Design review of a minibinder against a cytidyltransferase-like domain-containing protein

The site on this cytidyltransferase-like domain-containing protein posed a mixed chemical problem. Aromatic and aliphatic side chains lay among exposed backbone groups and charged residues, many of them lysines, so a binder had to cover greasy surface without leaving polar groups unpaired. All structures and binding changes described here were computed from predicted interfaces, and none was measured.

Target sequence: MKKVAVFGTFDILHPGHINFLRQARSLGQYLLVIVARDKFVQQAKTAPPINNEQKRLSTLRRANLMDKAILGSKTHNYFRTLRSNAITTIALGYDQKPSIPILKKELKIHQLKNIAVKRLRAFKPNLFKSSIIKLKEMRLNAK

Starting binder, 64 residues: EEEPNFSPEARRLVRIVLYYGDEAYERARRRLAGDPEARDFLLFSYIEFAGKFTRAEAEEALAQ

Structure prediction before any mutation:
Amino acid sequence: MKKVAVFGTFDILHPGHINFLRQARSLGQYLLVIVARDKFVQQAKTAPPINNEQKRLSTLRRANLMDKAILGSKTHNYFRTLRSNAITTIALGYDQKPSIPILKKELKIHQLKNIAVKRLRAFKPNLFKSSIIKLKEMRLNAK
Amino acid sequence: EEEPNFSPEARRLVRIVLYYGDEAYERARRRLAGDPEARDFLLFSYIEFAGKFTRAEAEEALAQ
């Protein structure tokens, strides 16, 4: 059974998130979405998300594109989360970091070398490039 | 309270890595060698936020 995990903030859901989740779900039989906590985001980016973690989580669950959505570990031990949920695959968005070799190295260091890492395809940006990029910039900058 | 507070240095290293990428990641990881929780914070921040920068977030990271 392929159990897939993805990571994200999912502050304001948009078609890029929908596409991302659908691609990730197609890699296996089970999709776990790990949602960043407010304090985690604030410490990494110096500002909290627009929507608090409970609202982000509930909105995501109502979209119903995954089998389970949870907040990330309070202790930031996401390797323990991957292990306890028997995750077999991490799906990275087209432009998510780090590179696959770096992430595989980290997984090996934490005794998770059996987890596969898959990079998803880009959402079709060329079809709507000018208008969508401008609109996304306006909406993402409001975040 | 269970969630850790990361040092200003750890948080600054994250923002540098989010902007500069994998080579900066490897250097920041070595800088954090004695702090496994900060290393986890670094990695998962990099997964979560790199490549998803808004213009405002990128400008903030450059400003330090």
């Amino acid at each position: 059974m392929k159990k897939v995990a993805v990571f994200g903030t999912f502050d304001i859901l948009h078609p890029g998130h929908i596409n991302f989740l659908r691609q990730a779900r197609s890699l296996g039989q089970y999709l776990l979405v790990i949602v960043a906590r407010d304090k985690f985001v604030q410490q990494a980016k110096t500002a909290p998300p627009i929507n608090n973690e409970q609202k982000r989580l509930s909105t995501l669950r109502r979209a119903n594109l995954m089998d389970k959505a949870i907040l990330g570990s309070k202790t930031h031990n996401y390797f323990r989360t991957l292990r306890s949920n028997a995750i077999t695959t991490i799906a990275l968005g087209y432009d998510q970091k780090p590179s696959i070799p770096i992430l595989k190295k980290e997984l090996k260091i934490h005794q998770l070398k059996n987890i596969a890492v898959k990079r998803l395809r880009a959402f079709k940006p060329n079809l709507f490039k000018s208008s969508i990029i401008k609109l996304k910039e306006m909406r993402l900058n409001a975040k | 309270e269970e969630e850790p507070n990361f040092s200003p240095e750890a948080r600054r290293l994250v923002r540098i890595v989010l902007y500069y990428g994998d080579e900066a990641y490897e250097r920041a990881r070595r800088r954090l060698a004695g702090d496994p929780e900060a290393r986890d914070f670094l990695l998962f921040s990099y997964i979560e936020f790199a490549g998803k920068f808004t213009r405002a977030e990128a400008e903030e990271a450059l400003a330090q």

In the starting model, the binder's third helix lay against target Phe7, Phe40, Phe79 and Pro98. Its second helix met target Ser99, Ile102 and Glu106, while its opening loop and first helix reached target Lys39, Gln43 and Ala44. Each step made one or two substitutions in the binder, always starting from the best design so far.

1. Ile47Gln changed a third-helix residue that rested on target Phe7 and Pro98 and made a backbone hydrogen bond to Gln96. Against the starting design, the predicted advantage went to the start, which was kept. Glutamine preserved the bond and the Phe7 contact but traded target Pro98 for Leu92 and Lys97. A polar amide probably suited these largely nonpolar surroundings poorly.

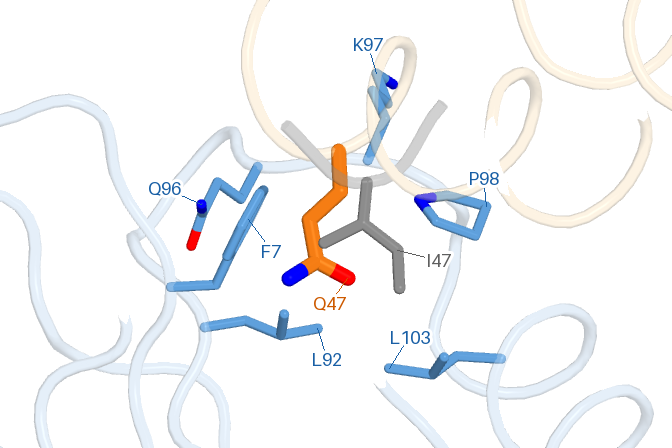
Ile47Gln, with the old side chain in gray, the new one in orange, and target residues including Phe7, Leu92 and Pro98 in blue. Throughout, dashed lines are the polar contacts of just the one model drawn; the text goes by what most predictions agree on, which may be fewer bonds.

2. Next came Arg11Lys, in the first helix, where arginine lay against target Gln43. It improved predicted binding and was carried forward. Lysine also met Gln43, while binder Pro4 and Phe6 gained contact with target Phe40 and other contacts were lost. With the charge and the local partner unchanged, the contacts offered no clear explanation.

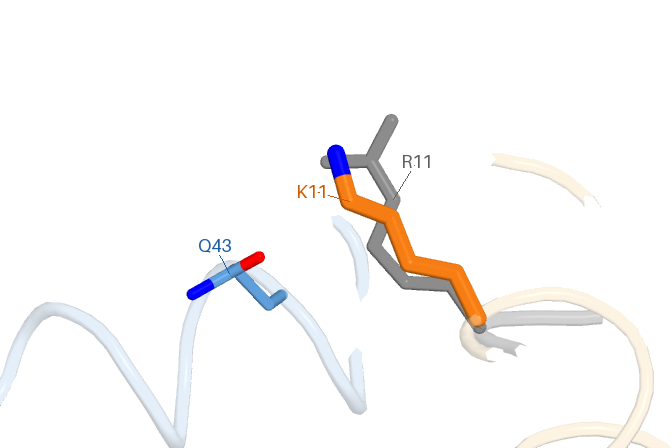
Arg11Lys beside target Gln43.

3. Asp40Asn altered a third-helix contact with target Phe79, and Lys52Gln a loop residue that grazed target Lys45. The modelled interaction benefited, and both substitutions were kept. The asparagine stayed on Phe79, and the glutamine brushed target Asp95. Removing a charge beside an aromatic ring or near another lysine could have helped, but the two effects were not separated.

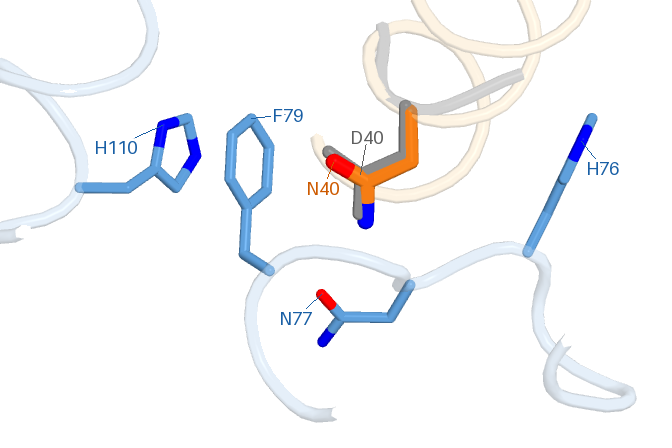
Asp40Asn with target His76, Asn77, Phe79 and His110.

4. Arg15Lys replaced a first-helix arginine hydrogen-bonded to the backbone of target Gln43, and Asp22Gly a second-helix aspartate that bonded to target Ser99 and touched Ile102. The variant was predicted to bind far worse and was dropped. Lysine only skimmed target Ala44 and Thr46, and glycine made no lasting contact. Losing both hydrogen bonds may have been costly, and glycine also tends to loosen helices.

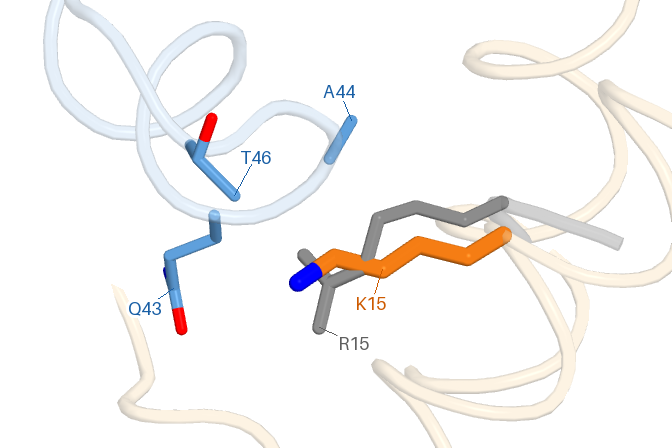
Arg15Lys with target Gln43, Ala44 and Thr46.

5. Leu18Phe enlarged a first-helix residue that only just reached target Ala44. Modelling suggested that the binder lost affinity, so leucine stayed. The ring found no steady partner on the target. Its bulk may have disturbed the binder's own packing, though the interface contacts did not establish a cause.

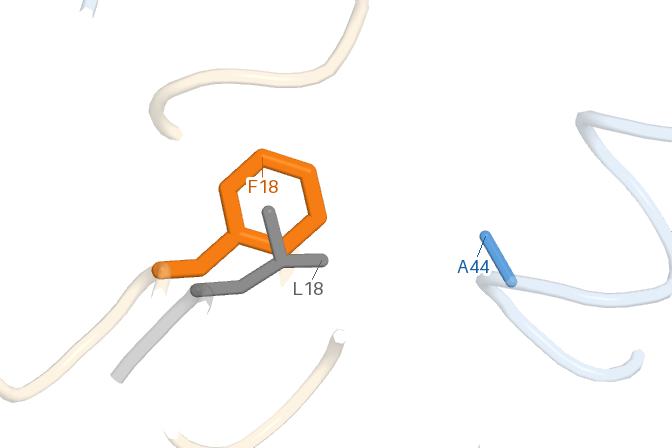
Leu18Phe near target Ala44.

6. Ile47Trp, at the contact with target Phe7, Pro98 and Gln96, came with Glu59Asn, at a fourth-helix position with no steady target contact. Against the best design so far, the variant was at a predicted disadvantage and was set aside. Tryptophan reached target Phe7, Ile90, Leu92, Gln96 and Leu103, while the asparagine stayed clear. The backbone bond to Gln96 disappeared and the binder shifted, suggesting that the large ring fitted only by displacing it.

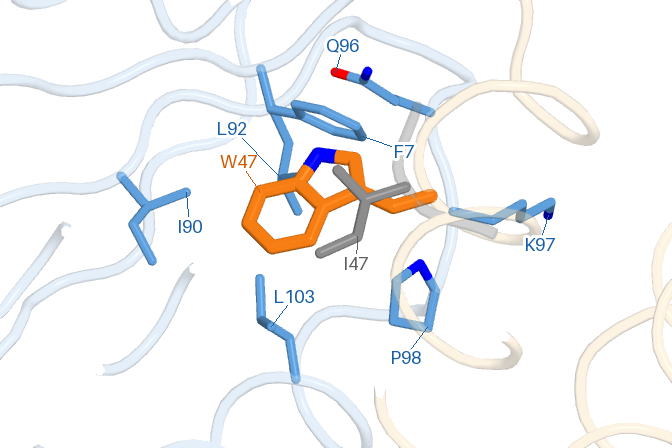
Ile47Trp among target Phe7, Ile90, Leu92, Gln96 and Leu103.

7. Lys11Glu reversed the charge beside target Gln43, while Ile47Trp again replaced the isoleucine on target Phe7 and Pro98. The pair greatly worsened predicted binding and was rejected. Tryptophan made much the same contacts as before, the pose again moved, and glutamate scarcely reached Gln43. The larger loss hinted at an added cost from the acid, although this variant also lacked Glu59Asn.

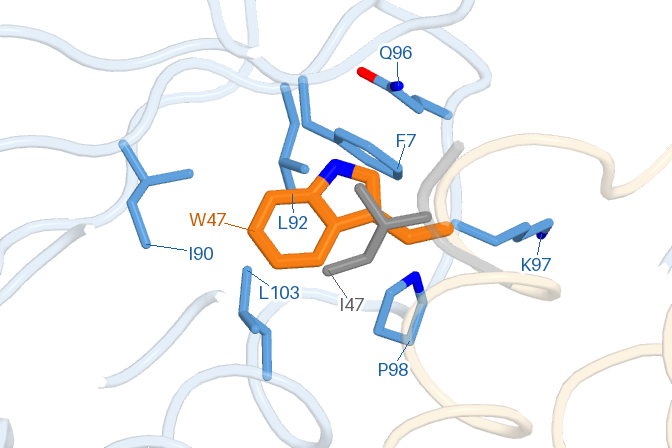
Ile47Trp with target Phe7, Ile90, Leu92, Pro98 and Leu103.

8. Arg29Ser replaced a second-helix arginine salt-bridged to target Glu106, and Phe49Leu a third-helix ring spanning target Ala36, Phe40, Val41, Ala44 and Lys45. The computed interaction was essentially unaffected, and neither was adopted. Serine hardly reached Glu106, and leucine held only Val41 and Lys45. In the shifted pose, binder Arg39 took over the salt bridge, which may have offset the losses.

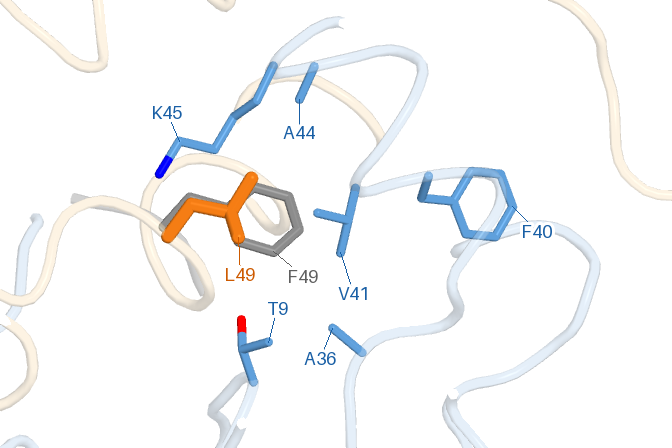
Phe49Leu with target Ala36, Phe40, Val41, Ala44 and Lys45.

9. Pro4Tyr changed an opening-loop residue that touched target Phe40 and Thr75 and bonded through its backbone to Gln43. Asp22Asn neutralized the partner of target Ser99 and Ile102. The variant bound worse in the model and was discarded. Tyrosine kept proline's contacts and added a backbone bond to target Lys74, but the pose moved and asparagine lost the Ser99 bond. That loss, or a floppier loop without proline, could have been responsible.

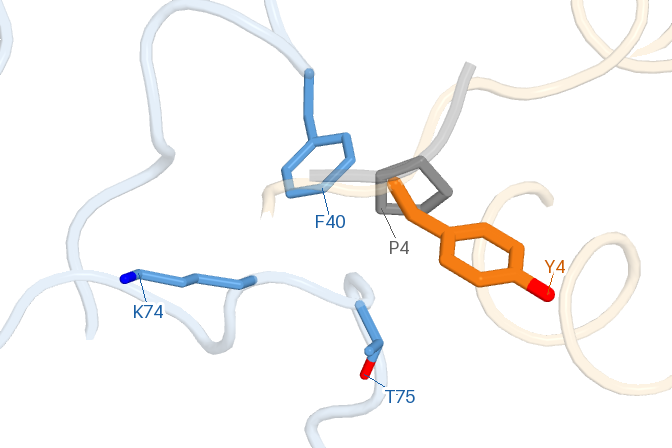
Pro4Tyr with target Phe40, Lys74 and Thr75.

10. Glu3Asp shortened a loop residue that formed a salt bridge with target Arg37 and met Lys39 and Lys74, while Asp22Thr replaced the acid bonded to target Ser99. Modelling suggested a large loss of affinity, and neither was kept. Binder Asp3 merely grazed target Gln43, and neighboring loop residues lost hydrogen bonds. Threonine touched target Ile102 without bonding to Ser99, so two separate polar anchors appeared to have weakened.

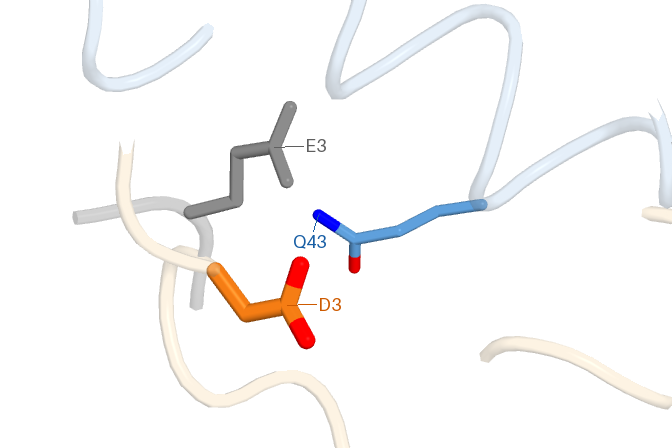
Glu3Asp near target Gln43, with the old binder laid onto the new pose.

11. Leu18Trp and Ser45His enlarged first- and third-helix residues that both lightly touched target Ala44, the serine also brushing His76. The prediction strongly favored the best design so far, which stayed. Histidine pressed against target Phe40 and Ala44 and bonded to the Phe40 backbone, while tryptophan skimmed target Lys97. The binder shifted and its opening loop lost polar contacts, consistent with crowding by either ring.

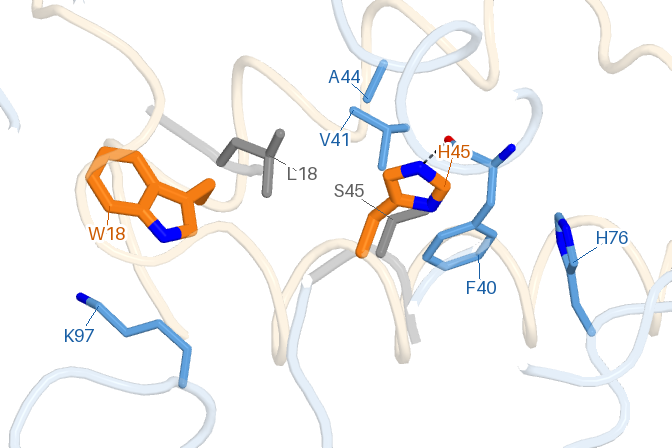
Ser45His and Leu18Trp with target Phe40, Val41, Ala44, His76 and Lys97.

12. Glu1Ile changed the binder's first residue, which grazed target Lys74, and Arg55Glu a fourth-helix residue that touched target His14 and made a backbone bond to it. The pair left predicted binding about the same and was not carried forward. Isoleucine settled against Lys74, and glutamate formed a salt bridge with target Arg139. The new contacts may simply have balanced the old.

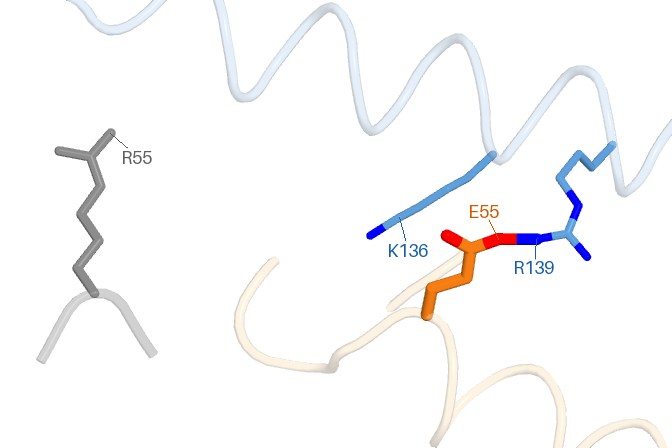
Arg55Glu with target Lys136 and Arg139, the old binder superimposed on the new pose.

13. Arg15Thr replaced the arginine bonded to the backbone of target Gln43, and Phe53Val a loop residue in marginal contact with target His14, His17 and Asp95. The predicted interaction benefited, and both were kept. Neither new side chain held a steady target contact, but the pose changed, bringing binder Pro4, Phe6 and Asn40 against target His76. The gain was probably indirect and could not be assigned to either substitution.

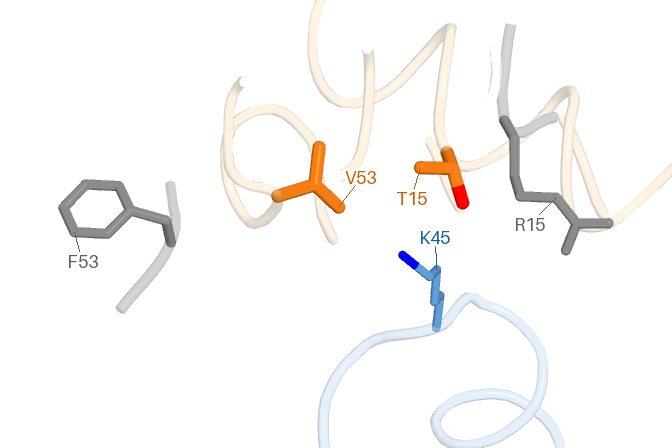
Phe53Val and Arg15Thr with target Lys45, the old binder laid onto the new pose.

14. Val14Glu changed a first-helix contact with target Ala44, and Tyr46Gln a third-helix ring lying on target Lys97 and Pro98. The variant was predicted to bind far worse and was dropped. Both new residues kept the same partners, although the opening loop's bonds rearranged. An acid against a methyl group, or the loss of a flat ring against proline and the lysine chain, plausibly made those contacts less favorable.

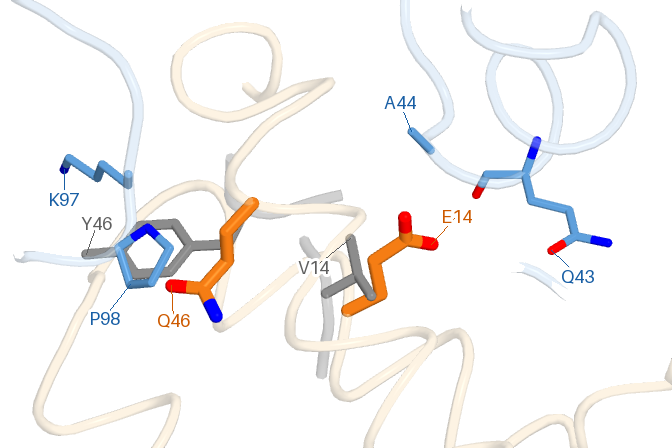
Tyr46Gln and Val14Glu with target Gln43, Ala44, Lys97 and Pro98.

15. Tyr25Lys replaced a second-helix ring that touched target Ile102 and hydrogen-bonded to Glu106. Glu48His replaced a third-helix acid that lay against target Phe7 and bonded to Gly8 and Thr9. Modelling suggested that the binder lost much of its affinity, and the variant was rejected. It could not be placed reliably on the target, so its contacts were unknown. Losing tyrosine's combined packing and hydrogen bonding was one possible cause.

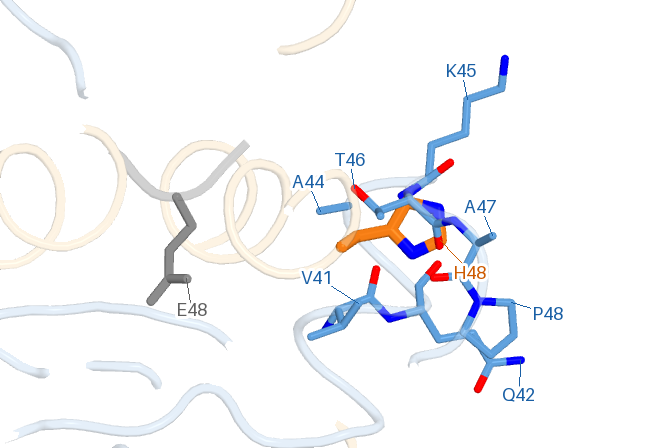
Glu48His, with the variant laid onto the earlier design's pose and target residues including Val41, Ala44 and Lys45 drawn.

16. Tyr25Asn changed the same partner of target Ile102 and Glu106, and Ser45Leu enlarged a residue just touching target Phe40 and Ala44. The best design so far held a large predicted advantage and was retained. Again no trustworthy pose emerged. The two losses cast suspicion on removing binder Tyr25, but both larger residues tried at binder position 45 had also accompanied large losses.

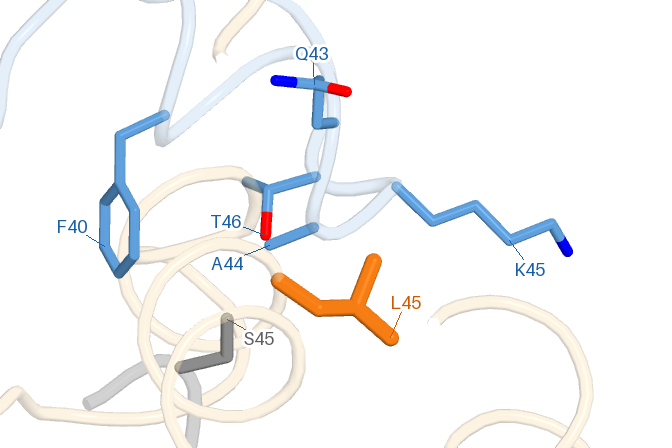
Ser45Leu near target Phe40, Gln43 and Ala44, with the variant laid onto the earlier design's pose.

17. Tyr46Phe removed the hydroxyl from the ring on target Lys97 and Pro98, and Glu48Arg reversed the charge of the residue bonded to target Gly8 and Thr9. Together they left predicted binding about level, and neither was adopted. Phenylalanine kept both partners, suggesting that the ring mattered more than its hydroxyl. Arginine lost the hydrogen bonds but lay against target Phe7, Gly8 and Ala36. A new salt bridge from binder Glu26 to target Lys105 may have compensated.

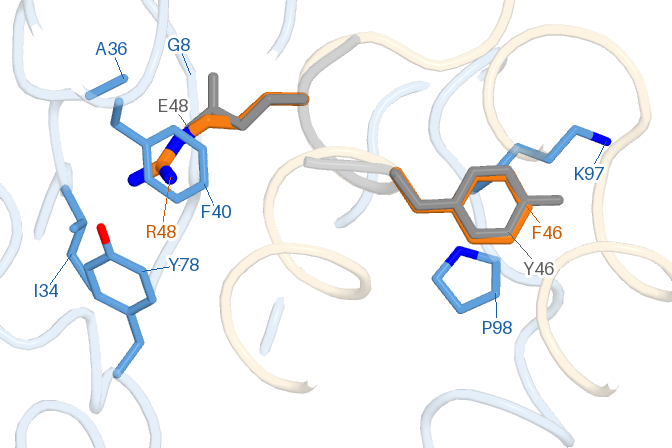
Glu48Arg and Tyr46Phe with target Gly8, Ala36, Lys97 and Pro98.

18. Glu1His altered the terminal residue, by then resting on target Thr75, and Phe49Tyr added a hydroxyl to the ring on target Phe40, Val41 and Ala44. The modelled interaction suffered, and the pair was discarded. Histidine only brushed target Lys74, while tyrosine added target Ala36 and a bond to the Val41 backbone. That bond may not have repaid stripping water from the hydroxyl, though the opening loop's contacts changed too.

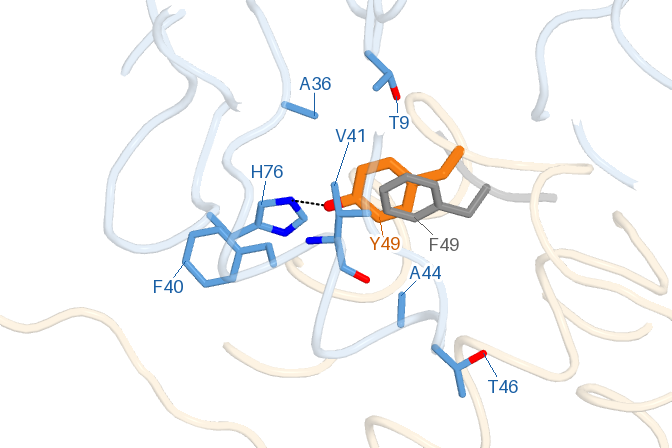
Phe49Tyr with target Ala36, Phe40, Val41 and Ala44.

19. Lys11Arg and Thr15Arg restored two first-helix arginines, where lysine touched target Gln43 and threonine had no steady partner. The variant was predicted to bind about as well, and the best design so far stood. Both arginines hydrogen-bonded to Gln43, while binder Pro4 and Phe6 left target His76. These changes may have cancelled, and the earlier benefit of lysine may have depended on its surroundings.

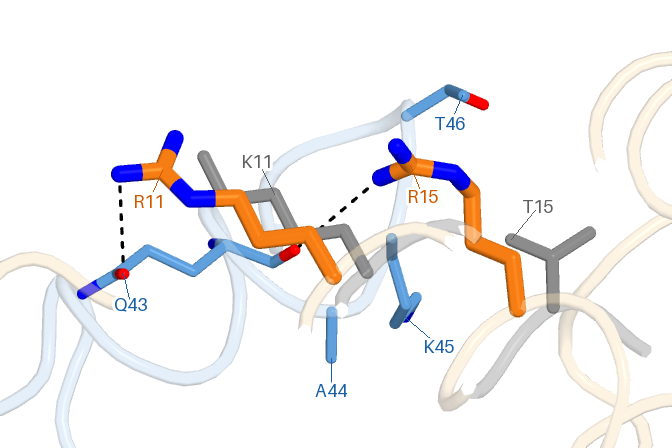
Lys11Arg and Thr15Arg with target Gln43, Ala44, Lys45 and Thr46.

The best design overall came from step 13 and carried Arg11Lys, Arg15Thr, Asp40Asn, Lys52Gln and Phe53Val. It was predicted to bind far better than the start, with a confidently modelled interface.

Final sequence: EEEPNFSPEAKRLVTIVLYYGDEAYERARRRLAGDPEARNFLLFSYIEFAGQVTRAEAEEALAQ

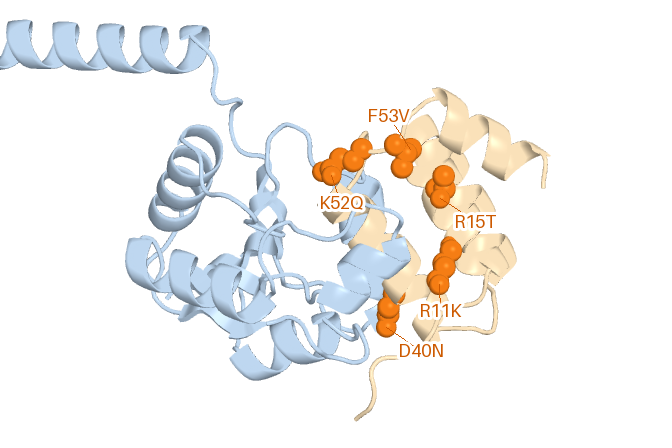
The final complex, with the target in pale blue, the binder in pale orange and the side chains that differ from the start as orange spheres.

The predictions favored a largely nonpolar third helix at the center of the interface. Binder Phe41, Leu43 and Phe44, which were never varied, covered target Phe7, Phe40, Phe79 and Pro98. Binder position 47 did better with isoleucine than with glutamine or, in paired substitutions, tryptophan. Other pairs pointed to an aromatic ring at 46 and phenylalanine or leucine at 49, while 48 accepted arginine in place of glutamate in one combination.

Around that center, the favored binder had Asp22 bonded to target Ser99, Tyr25 against target Ile102 and Glu106, nonpolar Val14 on target Ala44, and Glu3 in a loop hydrogen-bonded to target Lys39 and Gln43. It also had neutral amides at 40 and 52 and valine at 53. All these preferences rested on paired substitutions, whereas lysine at 11 improved predicted binding alone.

The predictions argued against bulky residues at binder positions 18 and 45, acids at 11 and 14, and replacing Asp22 or Tyr25. Extra contacts alone were a poor guide, since several larger side chains reached more of the target in variants predicted to bind worse.